# Nanobody design against a BrnT family toxin

The target was a bacterial BrnT family toxin.

Target sequence: MEFEWDEHHEPKNREKHQVSCEEAESVFGFGLFLGPVPCGVEERFSVMGVTKTERTLFVVYTLRQGKIRVISARDASKKERKAYEEKIKKASNL

Starting nanobody, numbered sequentially rather than by an antibody scheme: QVQLVEYGGGSVQAGGYLRLSCVASGSDFSLHVMGWYRQAPGKERELVASINILGETRYADSVKGRFTISRDNAKNTVYLQMNSLKPEDTAVYYCAARSIRDGGEAYWGQGTQVTVSS

Here is the predicted structure of the unmutated complex.
């Protein structure tokens, strides 16, 4: 699986949210895929997961030509983290 | 919608080996987290092995070092190589898939029986 980062999103995520490309990519392994998010003309999806440094990230992405394009990556809010933790306790699946 | 069909089950003596395969229908196979589960009579279904879209793998402690999961995205196929089989590995083995496009449901195959006799 390949990732695609453009010149607008990579610096924004790093500068605004202190999230590197490597951190954002890492949640696509065993993260909790949440499905589509509302977006005008482009299908976007979200995933949540925990990094090696125990950060819980919320990542929005799109799929283009077999590649994952990360749109935004940030720390999850307190509410989102609580919801995530409840979901992974209930899930014993993939 | 993804349909999954398992192959390769059968009977083998302890110490033997089997290779299971699971063929998926559909065009988005590379976007699925794939896994193998098993269920022995009177027991709950358990995750045996999984492989995510990055190619990273996870294994149940009971099979580490003996079982290997792999995938071939060009063939829409996931494999489970089972070595050094034990009678306690006897179960129905199920293939499962979950798309990264979805926030929800896993898809399940019909299962294939594996029987290991001593």
């Amino acid at each position: 699986m390949e990732f695609e980062w453009d010149e607008h999103h990579e610096p924004k995520n790093r500068e605004k949210h202190q999230v590197s490309c490597e951190e954002a990519e890492s949640v696509f392994g065993f993260g909790l895929f949440l499905g589509p998010v509302p977006c005008g003309v482009e299908e976007r999806f979200s995933v949540m997961g925990v990094t090696k440094t125990e950060r819980t990230l919320f990542v929005v992405y799109t799929l283009r030509q077999g590649k994952i394009r990360v749109i935004s990556a940030r720390d999850a809010s307190k509410k989102e983290r609580k919801a995530y933790e409840e979901k992974i306790k209930k899930a014993s699946n993939l | 919608q993804v349909q999954l069909v398992e192959y390769g089950g059968g009977s083998v003596q302890a110490g033997g080996y089997l290779r299971l395969s699971c063929v998926a229908s559909g065009s988005d196979f590379s976007l699925h987290v794939m896994g193998w589960y098993r269920q022995a009579p009177g027991k709950e279904r358990e995750l045996v092995a999984s492989i995510n879209i990055l190619g990273e793998t996870r294994y149940a402690d009971s099979v580490k070092g003996r079982f290997t999961i792999s995938r071939d995205n060009a063939k829409n196929t996931v494999y489970l190589q089972m070595n050094s089989l034990k009678p306690e590995d006897t179960a129905v083995y199920y293939c499962a898939a979950r798309s990264i496009r979805d926030g929800g449901e896993a898809y399940w195959g019909q299962g294939t029986q594996v029987t290991v006799s001593s």

All structures and binding outcomes here are predictions drawn from a modelled interface, not measurements.

## The CDR loops and the target's two ends

Step 1 combined G35N and L54G, and predicted binding was weaker than for the parent, the best design so far. In CDR2, L54 had rested on target F3, F28 and G29, whereas glycine only grazed target M1. N35 in CDR1 found no steady partner, and the binder shifted, loosening its hold on target L63 and L94. Losing the leucine's hydrophobic surface was a plausible cause, though the swaps were not separated.

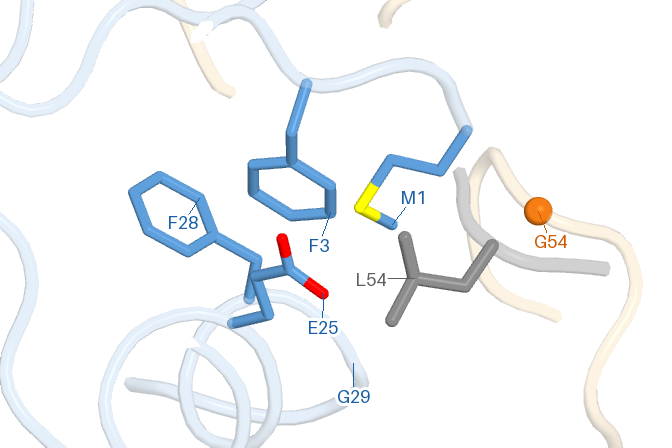
L54G near target M1, F3, F28 and G29, with the old side chain gray, the new one orange and target residues blue. In every panel, a dashed line is a polar contact in that particular model; some don't hold up in repeat predictions, and the text doesn't count them.

Step 2, E56Y with R98H, ranked far worse. E56 in CDR2 had lain against target F30, and R98 in CDR3 had hydrogen-bonded to the backbone of target L94. Histidine lacks arginine's reach, but the variant could not be placed reliably, so the cause stayed uncertain.

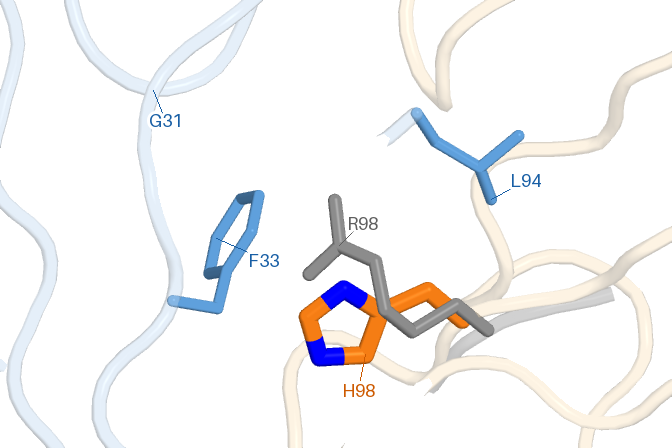
R98H beside target G31, F33 and L94.

Step 3 made the CDR1 swap L31Y, which was predicted to bind more tightly. Tyrosine kept the leucine's contacts with target M1 and L63, reached target G66, and hydrogen-bonded to the backbone of G66 and K67. Binder I100 also gained contact with target L63. A ring tipped with a hydroxyl seemed to suit this mix of greasy side chains and exposed backbone. This design became the parent.

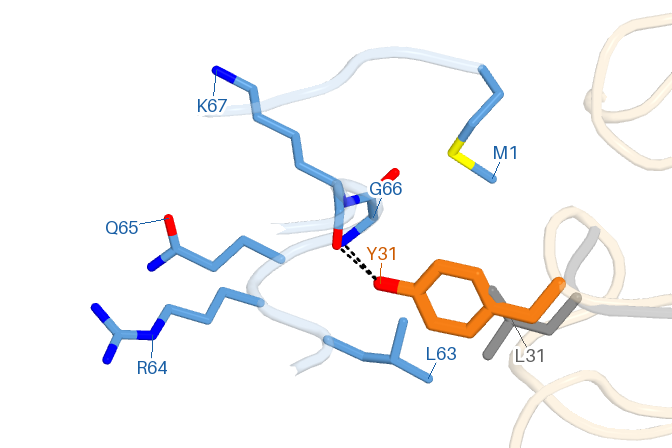
L31Y among target M1, L63, G66 and K67.

With S50F and L54Y in step 4, the modelled interaction got much weaker. In CDR2, F50 pressed on target F30 and L94, which serine had only brushed, and Y54 met the same target residues as leucine. Binder R98, however, lost its hydrogen bond to target L94. The added bulk may have strained the fit.

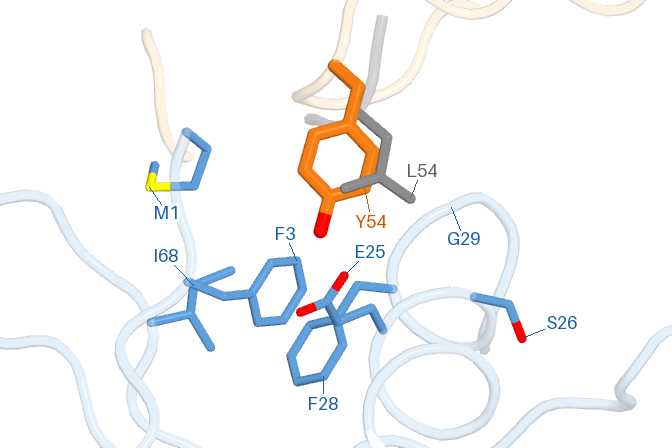
L54Y against target M1, F3, F28 and G29.

Step 5 paired R58I with I100F and was predicted to bind far worse. R58 in CDR2 had leaned on target F30. I100 in CDR3 had nestled among target F33, L63 and I68, with its backbone hydrogen-bonded to target Y61. Phenylalanine may have been too large there, but no dependable binding arrangement emerged to show it.

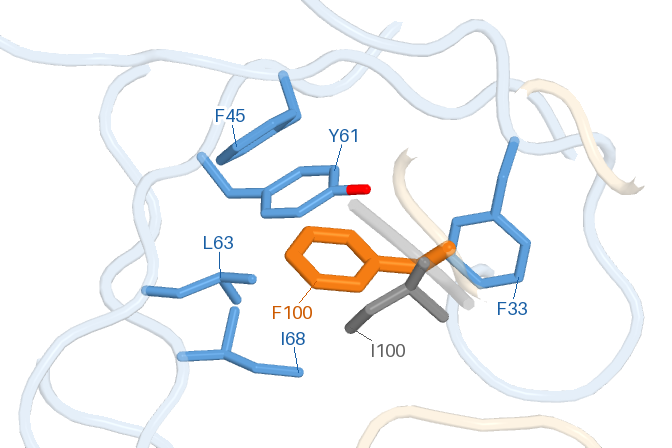
I100F laid onto the earlier design's pose, with target F33, Y61, L63 and I68.

A106D, in step 6, left predicted binding about the same. This CDR3 alanine had no steady contact, and aspartate merely skimmed target L94. The swap was not kept.

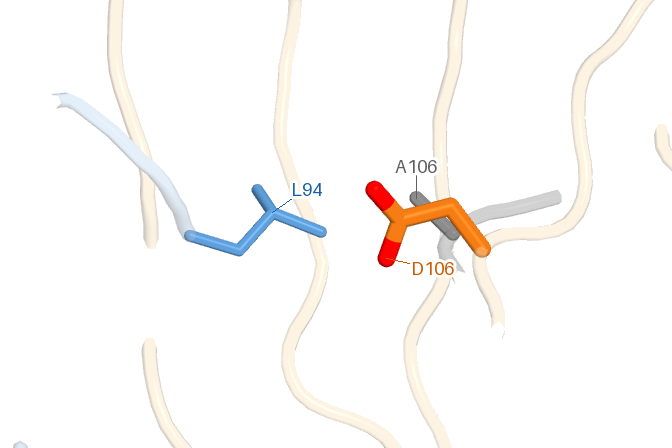
A106D near target L94.

## CDR1, CDR2 and the target's F30 and G66 loops

In step 7, Y31E and N52T ranked far worse. Glutamate removed the ring that had covered target M1 and L63. Threonine replaced a CDR2 asparagine that had touched target F30 and hydrogen-bonded to the backbone of target G29. The model gave no trustworthy placement, and either swap could have been responsible.

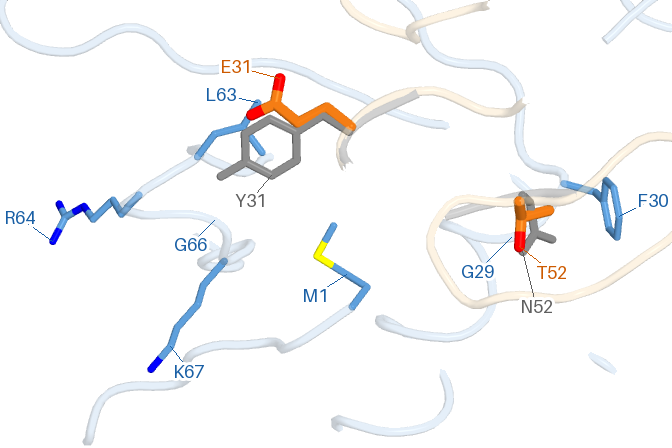
Y31E and N52T laid onto the earlier design's pose, with target M1, G29, F30, L63 and G66.

Step 8 brought R98F and G103S into CDR3, and predicted binding weakened. Phenylalanine, which cannot donate a side-chain hydrogen bond, lost the arginine's hold on target L94. Binder Y37 lost its bond to the same residue, and binder I53 left target M1. S103 settled on target L34, apparently too little to compensate.

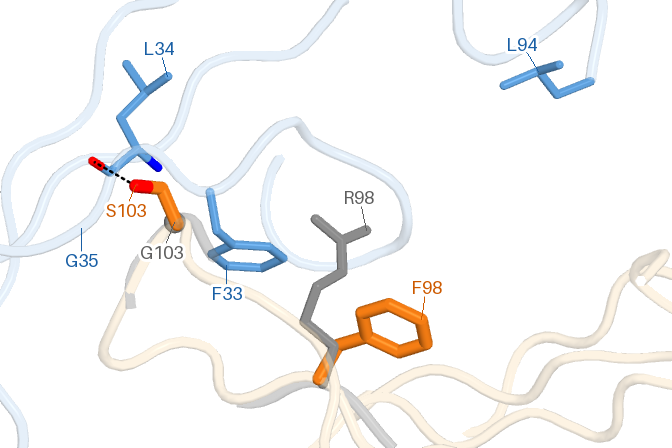
R98F and G103S with target F33, L34, G35 and L94.

N52S alone, in step 9, made no real difference to the ranking. Serine still sat against target G29 and F30 but dropped the hydrogen bond, and the salt bridge from binder R101 to target E43 also disappeared. Neither seemed essential, and the parent was retained.

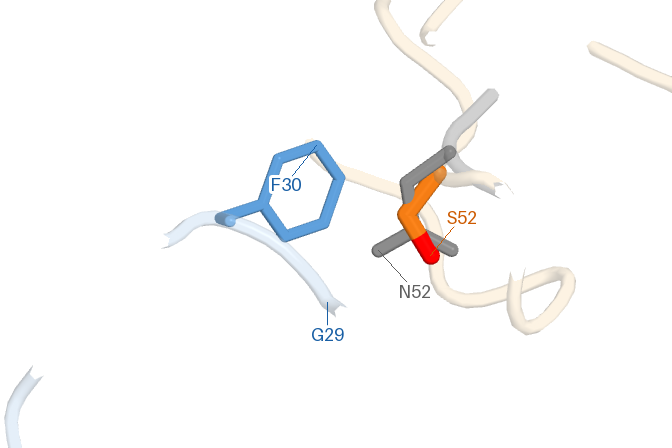
N52S beside target G29 and F30.

Step 10, Y31H with E56L, was predicted to bind worse. Histidine kept the tyrosine's packing and its bond to target G66, but not the bond to target K67, perhaps because it is shorter. L56 lay on target F30 as glutamate had, while binder N52 slipped off that ring.

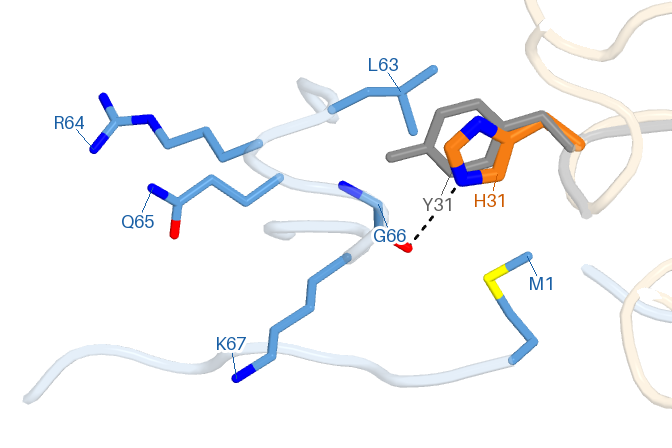
Y31H among target M1, L63, G66 and K67.

Predicted binding was much weaker after step 11, which combined S30M, Y31I and R58I. The binder docked differently: I31 held none of the tyrosine's contacts, M30 lay on target L94 where serine had been near target M1, and I58 moved from target F30 to P38. Losing the tyrosine may have freed CDR1, though no swap was isolated.

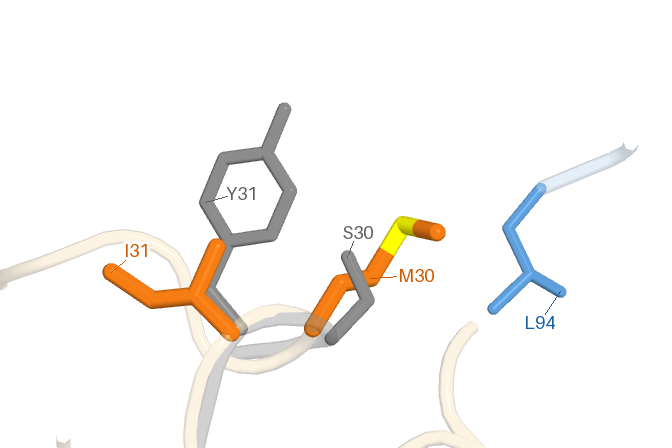
Y31I and S30M with target L94, the old binder laid onto the new pose.

Step 12 tried S50A, which ranked worse. Alanine made firmer contact with target F30 than serine had, but binder Y31, I53 and E56 lost links to target K67, F28 and F30, respectively. The serine's small polar side chain may have helped position CDR2.

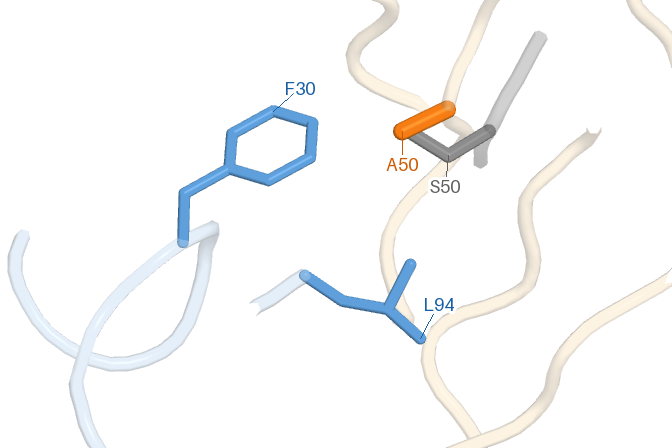
S50A near target F30 and L94.

For I53W in step 13, the modelled interaction got much weaker. Tryptophan kept this CDR2 position's contacts with target M1 and F28, added F3 and I68, and hydrogen-bonded to the F28 backbone. Binder Y37 also gained a bond to target N93. Yet binder L54 lost target F3 and F28, and binder Y31 lost its bond to target K67. The large ring probably displaced a neighbour that fitted better.

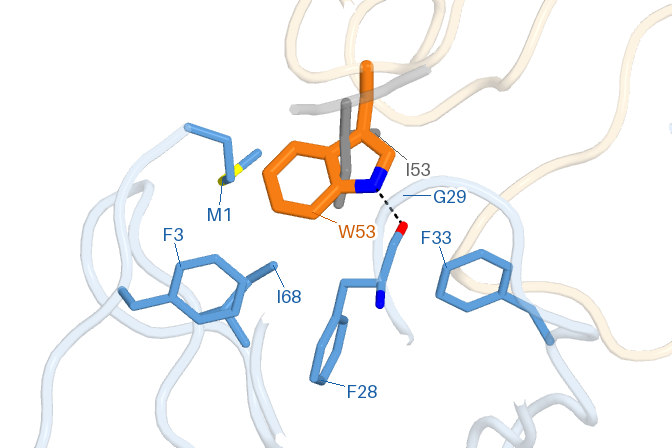
I53W among target M1, F3, F28 and I68.

Step 14, L54A, was predicted to bind far more weakly. Alanine gave up target F3, F28 and G29 and scarcely reached M1. Binder Y31, I53 and R101 also lost links to target K67, F28 and E43, respectively. As the only change, it pointed to leucine as an anchor on this aromatic patch.

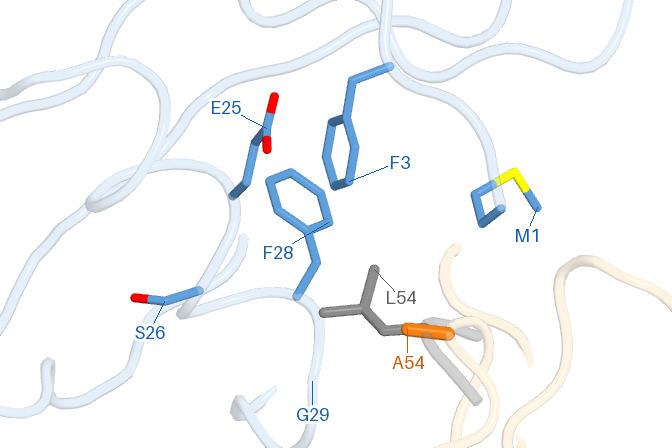
L54A facing target M1, F3, F28 and G29.

## Around the target's C-terminal tail

Step 15 combined H32Y, V33T and A106D, and predicted binding was stronger. In CDR1, position 32 stayed clear of the target, and T33 touched target L94 as valine had. D106 now hydrogen-bonded to target S92. Binder L47, S50 and A96 closed around target L94, although binder R98 lost its bond there. Since A106D alone had been neutral, the gain seemed to need one or both CDR1 swaps, perhaps to reseat the tail. All three were carried forward.

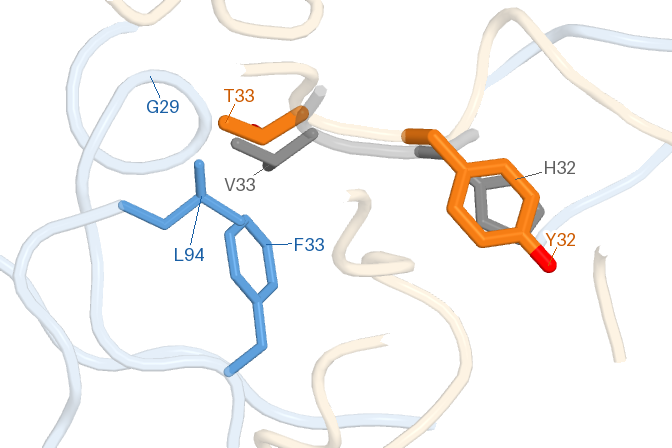
V33T and H32Y with target G29, F33 and L94.

With T57F in step 16, the ranking was essentially unchanged. Both side chains at this CDR2 position only brushed target F30. Neighbouring binder R58 gained hydrogen bonds to the backbone of target N93 and L94, but the parent stayed in place.

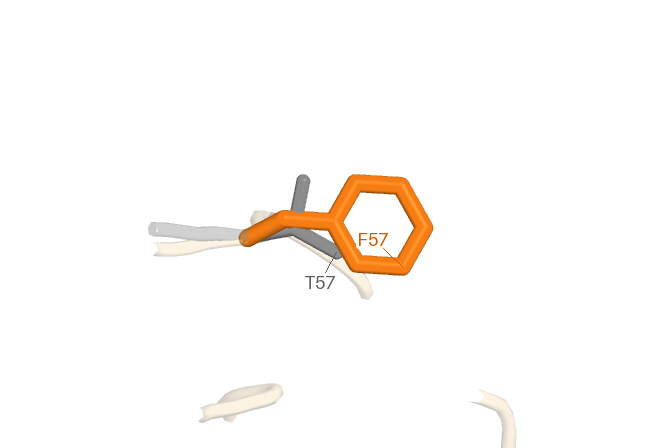
T57F, with no target residue close enough to be drawn.

Step 17, with G35D, T57Y and R58H, was predicted to bind far worse. None of the new side chains held a steady contact, so the arginine's packing on target F30 was gone. Binder T33 left target L94, and binder Y37 lost its bonds to target N93 and L94. The glycine at binder position 35 may have left room for the tail, since asparagine there had also accompanied a looser hold.

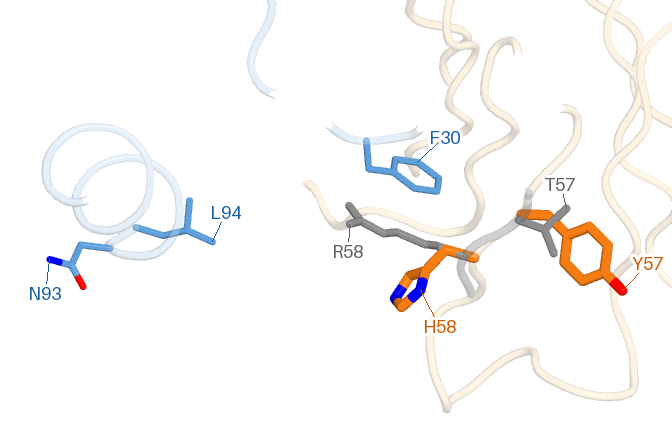
R58H and T57Y near target F30, N93 and L94.

Step 18 joined T57F with G104T and ranked better. F57 remained at the fringe of target F30, and T104 in CDR3, like glycine, only grazed target F33. Binder R58 again bonded to the tail's backbone, and binder D102 gained contact with target G35. T57F alone had been neutral, so G104T made the difference in this pairing. Its own contacts did not explain why, though threonine may have stiffened the loop. Both swaps were kept.

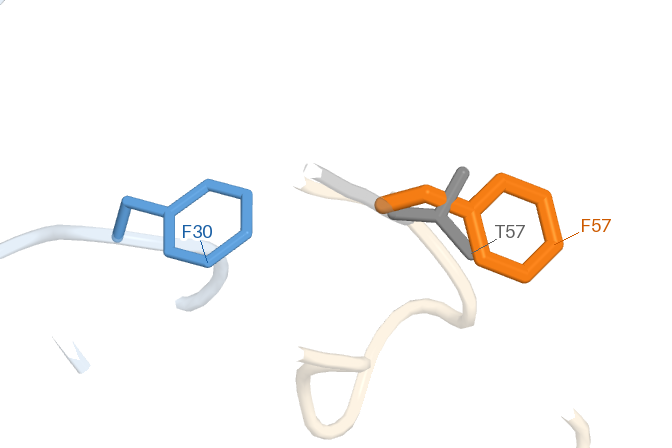
T57F near target F30.

## The whole interface

The step 18 design was the best overall, carrying L31Y, H32Y, V33T, T57F, G104T and A106D. It ranked far better than the start, and its interface was modelled with confidence.

Final sequence: QVQLVEYGGGSVQAGGYLRLSCVASGSDFSYYTMGWYRQAPGKERELVASINILGEFRYADSVKGRFTISRDNAKNTVYLQMNSLKPEDTAVYYCAARSIRDGTEDYWGQGTQVTVSS

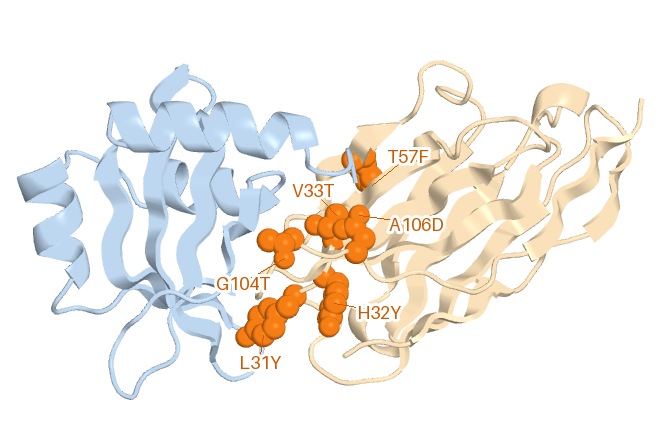
The whole final complex, with the target pale blue, the binder pale orange and side chains that differ from the start as orange spheres.

The predictions favored tyrosine at binder position 31, covering target M1 and L63 while bonding to the backbone of target R64, G66 and K67. They also favored medium-sized aliphatic side chains on the hydrophobic patches: binder I53 and L54 around target M1, F3 and F28, and binder I100 among target F33, L63 and I68. The evidence for I100 was less direct, as it was never changed alone.

At the target's tail, the favored arrangement enclosed L94 with binder T33, Y37, L47, S50 and A96. Polar side chains at binder Y37, R58, R98 and D106 supplied hydrogen bonds along target S92 to L94. Binder position 52 accepted either asparagine or serine.

The predictions argued against shrinking binder L54, putting tryptophan at 53 or replacing S50 with alanine. Designs that replaced binder Y31, G35, E56, R58 or R98, or put rings at 50, 54 or 100, also ranked worse, though always with several swaps at once. Extra contacts at one position were a poor guide when they came at the expense of its neighbours.